User: The target is a peptidylprolyl isomerase.

Target sequence: MGVTKETITPGNGTNYPKPGDTVTMHYTGTLENGKKFDSSRDRNEYFVTKIGVGKVIKGWDEGVPQMSLGERAKLTITPDYGYGAAGVGNGLIPGNATLIFDVELIKIN

Starting nanobody, numbered sequentially along the chain: EVQLVESGGGLVQAGGSLRLSCVASGIFSRHKAVAWYRQPPGNERDWVATILSTLTASADSVKGRFTVSRDNAKNTLYLQMNSLEPEDTATYYCWDYLDEIWGQGTLVTVSS

The predicted pose of the binder on its target:
Amino acid sequence: MGVTKETITPGNGTNYPKPGDTVTMHYTGTLENGKKFDSSRDRNEYFVTKIGVGKVIKGWDEGVPQMSLGERAKLTITPDYGYGAAGVGNGLIPGNATLIFDVELIKIN
Amino acid sequence: EVQLVESGGGLVQAGGSLRLSCVASGIFSRHKAVAWYRQPPGNERDWVATILSTLTASADSVKGRFTVSRDNAKNTLYLQMNSLEPEDTATYYCWDYLDEIWGQGTLVTVSS
Repeated sequence: MGVTKETITPGNGTNYPKPGDTVTMHYTGTLENGKKFDSSRDRNEYFVTKIGVGKVIKGWDEGVPQMSLGERAKLTITPDYGYGAAGVGNGLIPGNATLIFDVELIKIN
Repeated sequence: EVQLVESGGGLVQAGGSLRLSCVASGIFSRHKAVAWYRQPPGNERDWVATILSTLTASADSVKGRFTVSRDNAKNTLYLQMNSLEPEDTATYYCWDYLDEIWGQGTLVTVSS
């Protein structure tokens, strides 16, 4: 329940990340009010991580495996799958924030 | 498996500077929010500063004097502390918002 995926650009429909896979992605993260809090695209730097193993927020660990290679999608992540009631810092991410990520899955392993 | 190890604490005179380091095991993700907290003797842990990606925030009591930063290539979080005051005396901890783990702490003592 904590993450929903809306496809922007279809992937190949056959290659999906498995837990422990290394994925290469671009992303832009915003709050519900449209405020951007992070973007790999602004840094011109791919984001590389293991997926499904707790190295990223739960919304990504459950949402990204639903994407096939080459897919671009919007992930809408409830607070409990994000940074929870406490949030991050003094308002960098408010408590109980819904997070919206525009994610592009570029490479698997 | 994930561990945080702080270092860089010590005894310093008021007005001095120190740089604390927190080294993380495993992959250090820009997606991962990390923070410094401190616990003065006999008191509760107080928030000091947080970094998420390129965004930072700090407590009013340290604003302008402390700067949080990180080096993703080294999996290291830094706290640069300038213009230290005796009230900055505390054990400093790093905190990982995603894994919800604390480091062991590093003691900073600021003498007058």

All structures and binding outcomes here are computed predictions, not measurements.

In the first trial, does the binder mutation Y97->P improve recognition of the target?

Model: No, predicted recognition worsens greatly. In CDR3, Y97 rests against target V88 and hydrogen-bonds to the backbone of G89. With proline, no reliable bound arrangement emerges. Proline cannot donate a hydrogen bond, and its rigid ring may distort the loop. The starting design remains the template.

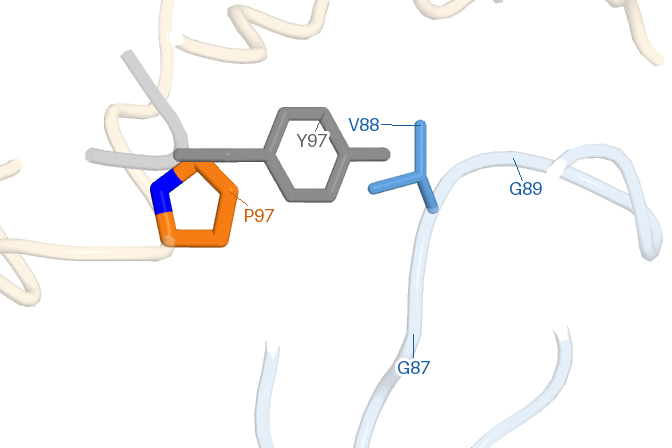
Y97->P beside target G87, V88 and G89, with the old side chain gray, the new one orange and target residues blue. Here and below, any dashes link polar atoms that lie close in one sampled model; the description keeps to bonds found in a majority of the models.

User: With G26->S, I27->V and S29->V, is binding tightened or loosened?

Model: Seemingly neither, by the prediction, so the template stays. In CDR1, positions 26 and 27 go from having no lasting contact to grazing target K55. Valine at 29 leans on target F47 just as serine does, so the interface changes little.

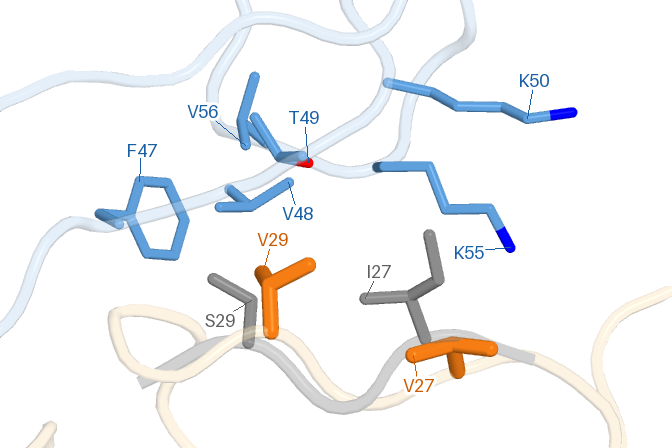
S29->V and I27->V near target F47, K55 and V56.

User: Do S53->T, L55->P and Y97->H make a better or a worse binder?

Model: A far worse binder is predicted, and the mutations are dropped. In the template's CDR2, S53 hydrogen-bonds to target D38 and R43, while L55 lies against target F37 and L92. Both are replaced along with Y97, and the variant cannot be placed with confidence. Proline may bend CDR2 unfavourably, but no single mutation can be blamed.

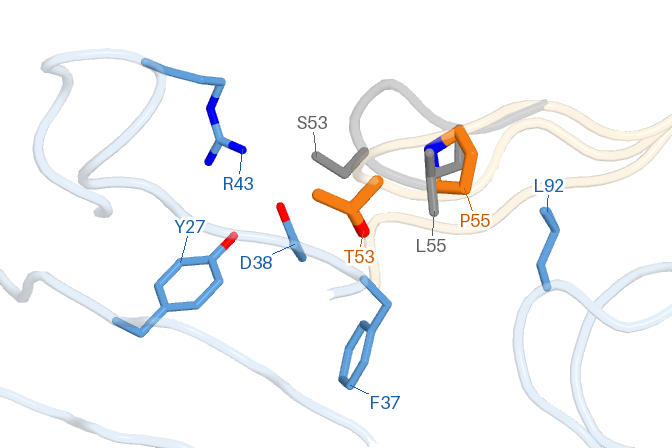
S53->T and L55->P, laid onto the template's pose, near target F37, D38, R43 and L92.

User: Predict the outcome of R30->Y on complex formation.

Model: Complex formation is predicted to be favoured. R30 in CDR1 forms a salt bridge with target E45, but also sits against the positively charged target R43. Tyrosine keeps the R43 contact without the charge, so relief from repulsion probably outweighs the lost salt bridge. Y30 joins the template.

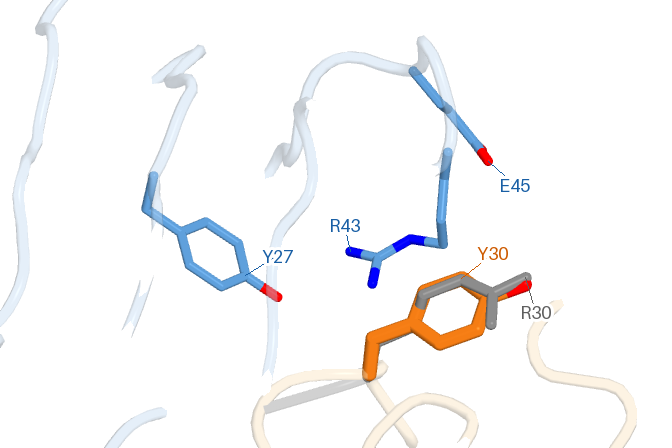
R30->Y beside target Y27, R43 and E45.

User: Summarise the binding consequence of Y97->Q.

Model: Essentially unaltered binding is predicted. Glutamine gives up tyrosine's contacts with target V88 and G89 and hydrogen-bonds to the backbone of G87 instead. Elsewhere, binder L52 gains target Y83, and binder S29 loses target F47. An aromatic ring at 97 thus seems dispensable, though the template keeps Y97.

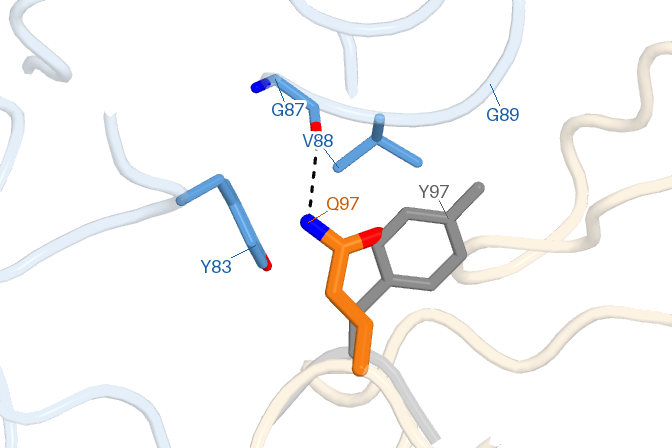
Y97->Q near target Y83, G87, V88 and G89.

User: What happens to affinity when H31->N, T50->Y and S53->L are introduced?

Model: Predicted affinity falls sharply, and the template stands. H31 in CDR1 occupies a hydrophobic pocket of target F47, V56, I57, W60 and F101. In CDR2, T50 touches target G89, and S53 bonds to target D38 and R43. The variant has no dependable pose. Asparagine may underfill the pocket, tyrosine may crowd G89, and leucine lacks serine's hydroxyl, but these effects cannot be separated.

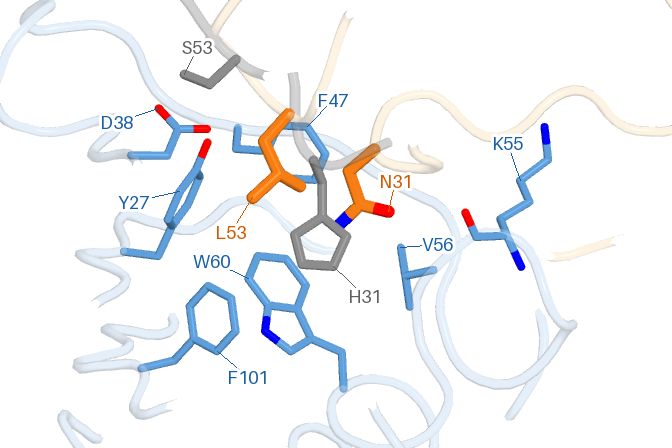
H31->N and S53->L near target D38, F47, V56, W60 and F101.

User: Does L52->F improve recognition?

Model: No; predicted recognition is about the same, so L52 stays. This CDR2 leucine contacts target V88 and I93. Phenylalanine keeps both and also reaches target F37 and Y83. The site appears to accept a larger hydrophobic group without rewarding it.

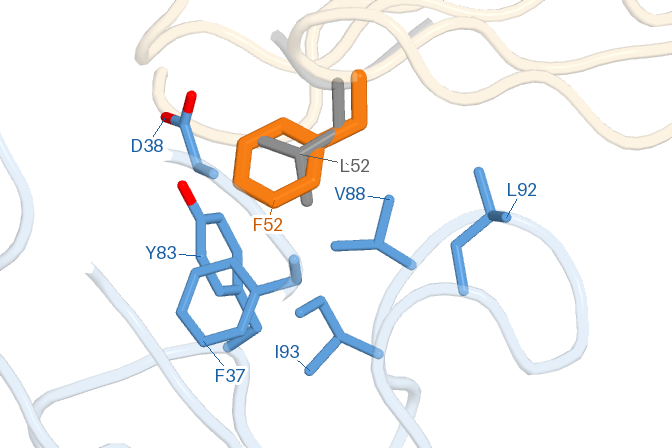
L52->F among target F37, Y83, V88 and I93.

User: With D99->T, is binding tightened or loosened?

Model: Neither, as modelled. D99 in CDR3 only brushes target G54, and threonine makes no persistent contact. The charge at this peripheral position seems to matter little, and the template is unchanged.

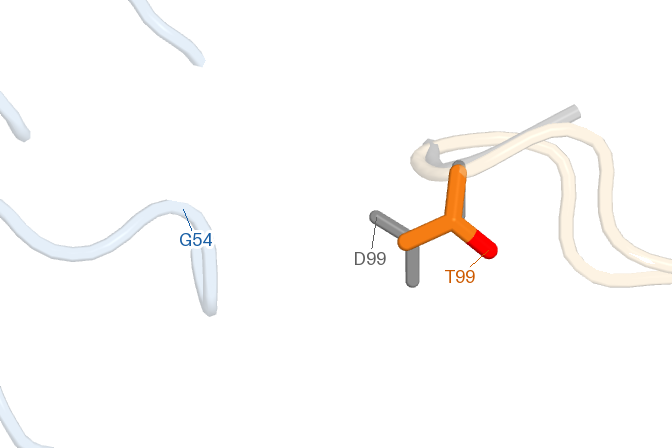
D99->T near target G54.

User: Does Y30->A make a better or a worse binder?

Model: A worse binder is predicted, so Y30 stays. Tyrosine lies against target R43, whereas alanine only skims Y27, D38 and R43. Binder L52 also loses its contact with target V88. Being uncharged is apparently not enough at position 30: the side chain also needs the bulk to meet the target.

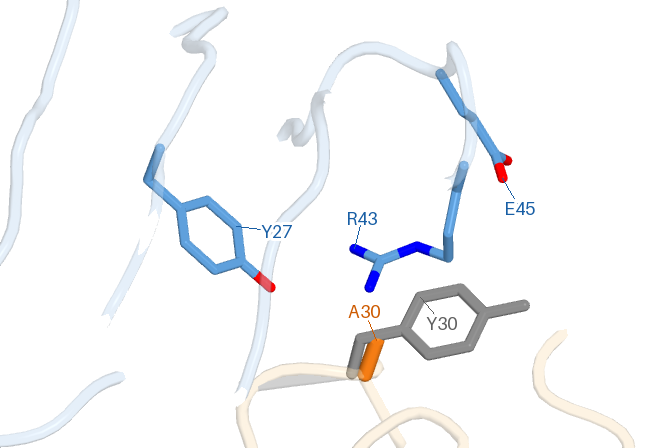
Y30->A beside target Y27, R43 and E45.

User: Predict the outcome of S29->N with A57->S on complex formation.

Model: Complex formation is predicted to be favoured, and both mutations enter the template. Position 29 keeps its contact with target F47. In CDR2, serine at 57 retains alanine's contact with target L92 and adds a hydrogen bond to the backbone of target G89. That bond is a plausible contributor, although neither mutation is tested alone.

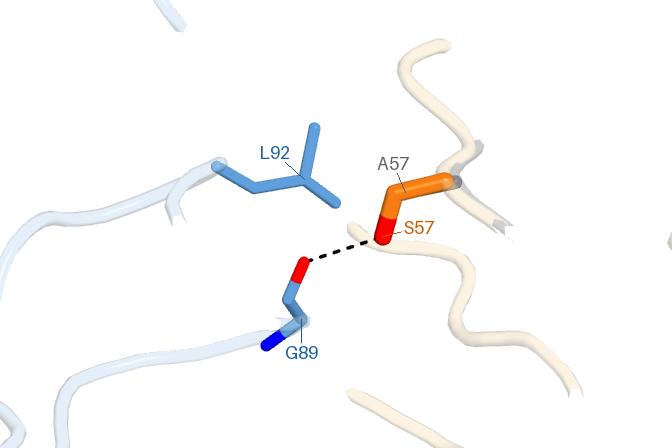
A57->S beside target G89 and L92.

User: Summarise the binding consequence of H31->L with T56->L.

Model: Reduced binding is predicted, and neither is kept. Leucine at 31 stays in the pocket, keeps its backbone bond to target Y83 and gains target Y27 and F101, but loses histidine's packing and hydrogen bond with target I57. Position 56 in CDR2 hardly reaches target L92 either way. Binder N29 gains a bond to the backbone of target K55, and binder L52 meets Y83. Losing I57 may matter, but these mixed changes do not clearly explain the decline.

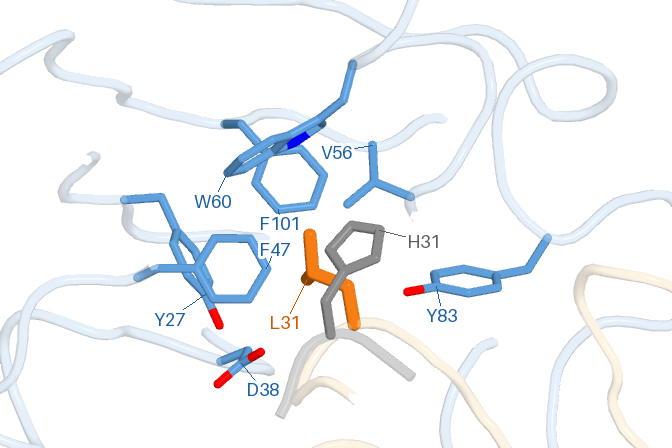
H31->L among target Y27, F47, V56, W60, Y83 and F101.

User: What happens to affinity with H31->M, L55->R and Y97->Q?

Model: Predicted affinity rises, and all three join the template. Methionine loses histidine's hydrogen bond to target I57 but still touches that residue, keeps the other pocket contacts and adds F101. Its flexible chain may suit the cavity. R55 retains contact with target F37 and L92 and bonds to the L92 backbone, despite approaching the like charge of target K35. Q97 again trades target V88 and G89 for G87. Binder N29 and L52 gain the same contacts as in the previous trial. The credit belongs to the combination.

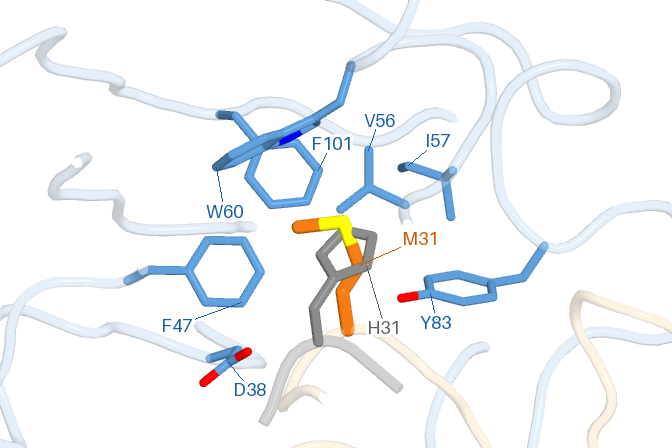
H31->M among target F47, V56, I57, W60, Y83 and F101.

User: Do T50->H, R55->H and S57->Y improve recognition?

Model: No, predicted recognition worsens greatly, so the template holds. H50 adds contact with target V88 and a bond to the G89 backbone. H55 bonds to the backbone of target F37 instead of L92. Y57 touches G89 but loses serine's hydrogen bond there and its L92 contact. Binder A33 and L52 gain target Y83 and L92, respectively. Three new rings may fit poorly in CDR2, though the contacts alone do not account for so large a drop.

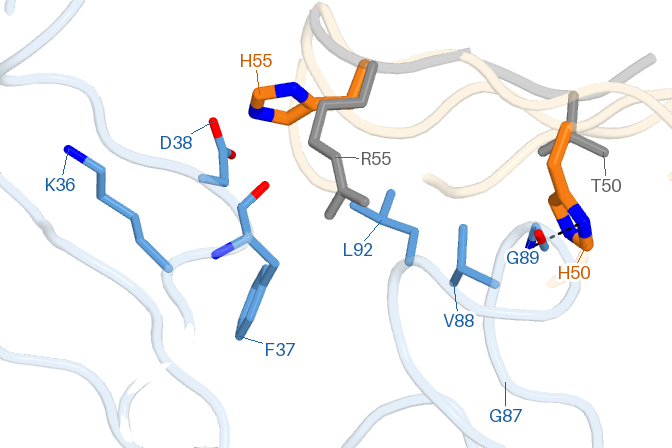
R55->H and T50->H near target F37, V88, G89 and L92.

User: With L52->S, is binding tightened or loosened?

Model: Greatly loosened, by the look of the prediction, so L52 stays. Leucine nestles among target Y83, V88 and I93, while the serine variant finds no convincing pose. Since phenylalanine is tolerated in an earlier template, this position probably needs hydrophobic bulk, which a small polar side chain cannot supply.

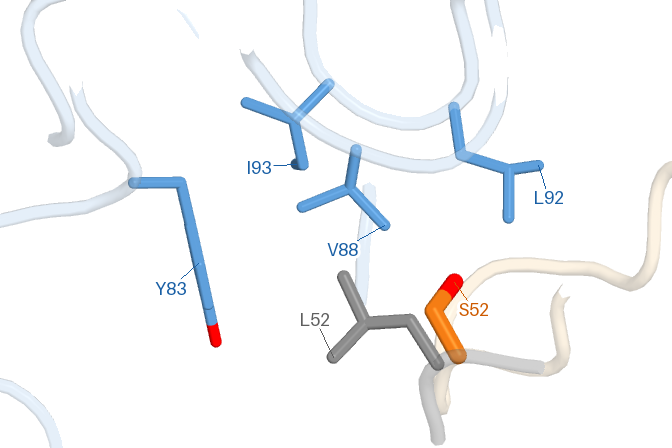
L52->S, laid onto the template's pose, near target Y83, V88, L92 and I93.

User: Do L52->R, S57->G and L98->I make a better or a worse binder?

Model: A far worse binder is predicted, and none is carried forward. The variant's placement is uncertain. Arginine would put a charge in L52's hydrophobic site, glycine removes the hydroxyl available to target G89, and isoleucine reshapes a CDR3 side chain that lies against target V56 and I57. Position 52 is a reasonable suspect, but this trial does not isolate it.

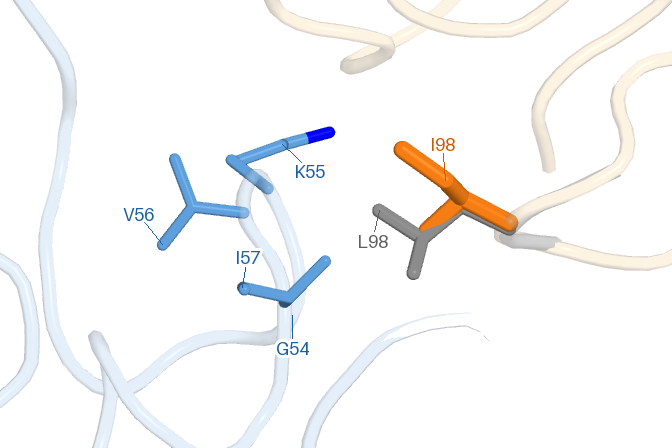
L98->I, laid onto the template's pose, near target K55, V56 and I57.

User: Predict the outcome of N29->Q with A33->V on complex formation.

Model: Complex formation is predicted to be disfavoured, leaving the template as it is. Glutamine preserves asparagine's contacts with target F47 and the K55 backbone. Valine at 33 in CDR1 keeps target V88 and reaches Y83, while binder L52 loses Y83. Valine may be displacing that leucine, although the longer side chain at 29 could also carry a cost.

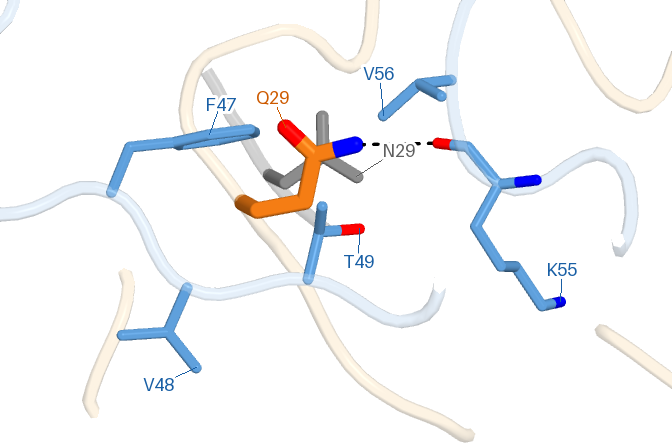
N29->Q near target F47, T49, K55 and V56.

User: Summarise the binding consequence of K32->R.

Model: Enhanced binding is predicted, and R32 enters the template. Lysine at this CDR1 position only grazes target K55, whereas arginine hydrogen-bonds to the backbones of target G54 and K55. The charge is unchanged, so the gain probably reflects arginine's reach and its several hydrogen-bond donors. It comes despite binder L98 losing contact with target I57.

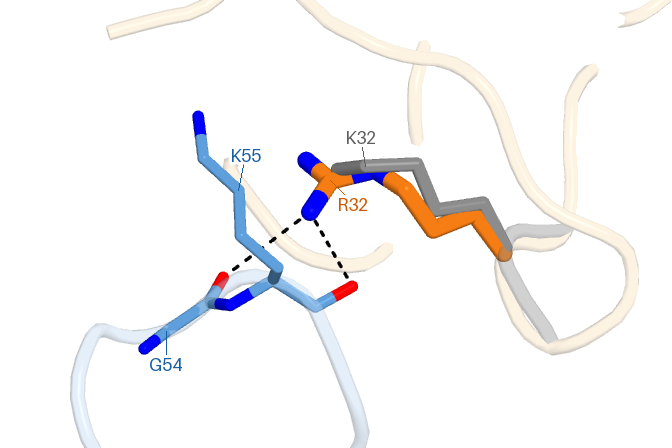
K32->R beside target G54 and K55.

User: Which design is best overall, and what does this target want from a binder?

Model: The best design carries S29->N, R30->Y, H31->M, K32->R, L55->R, A57->S and Y97->Q. It is predicted to bind far better than the starting nanobody, with a confidently modelled interface.

Final sequence: EVQLVESGGGLVQAGGSLRLSCVASGIFNYMRAVAWYRQPPGNERDWVATILSTRTSSADSVKGRFTVSRDNAKNTLYLQMNSLEPEDTATYYCWDQLDEIWGQGTLVTVSS

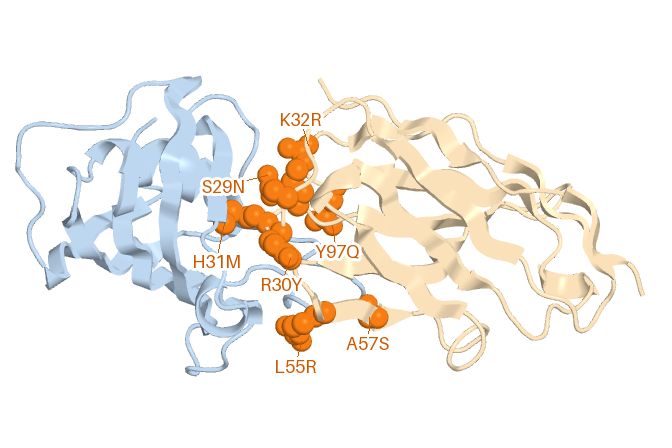
The final complex, with the target pale blue, the binder pale orange and side chains that differ from the start as orange spheres.

The predictions favour two hydrophobic anchors on the binder. Position 31 fills the pocket of target F47, V56, I57, W60 and F101, with methionine in the best combination. Position 52 needs a substantial nonpolar side chain, leucine or phenylalanine, against target Y83, V88 and I93. Beside target R43, binder position 30 does better with a large, neutral tyrosine than with arginine or alanine, and in the final model it also hydrogen-bonds to target E45.

Around these anchors, the favoured design has polar residues that bond to the target's backbone: binder N29 to K55, R32 to G54 and K55, R55 to L92, S57 to G89 and Q97 to G87. It also keeps the small S53, which bonds to target D38 and R43.

The predictions argue against proline at binder position 97, serine at 52 and alanine at 30. Extra bulk at 33, 50, 53 or 57 and a charge at 52 also look risky, though that evidence comes only from combined mutations. Additional contacts alone do not reliably improve predicted binding.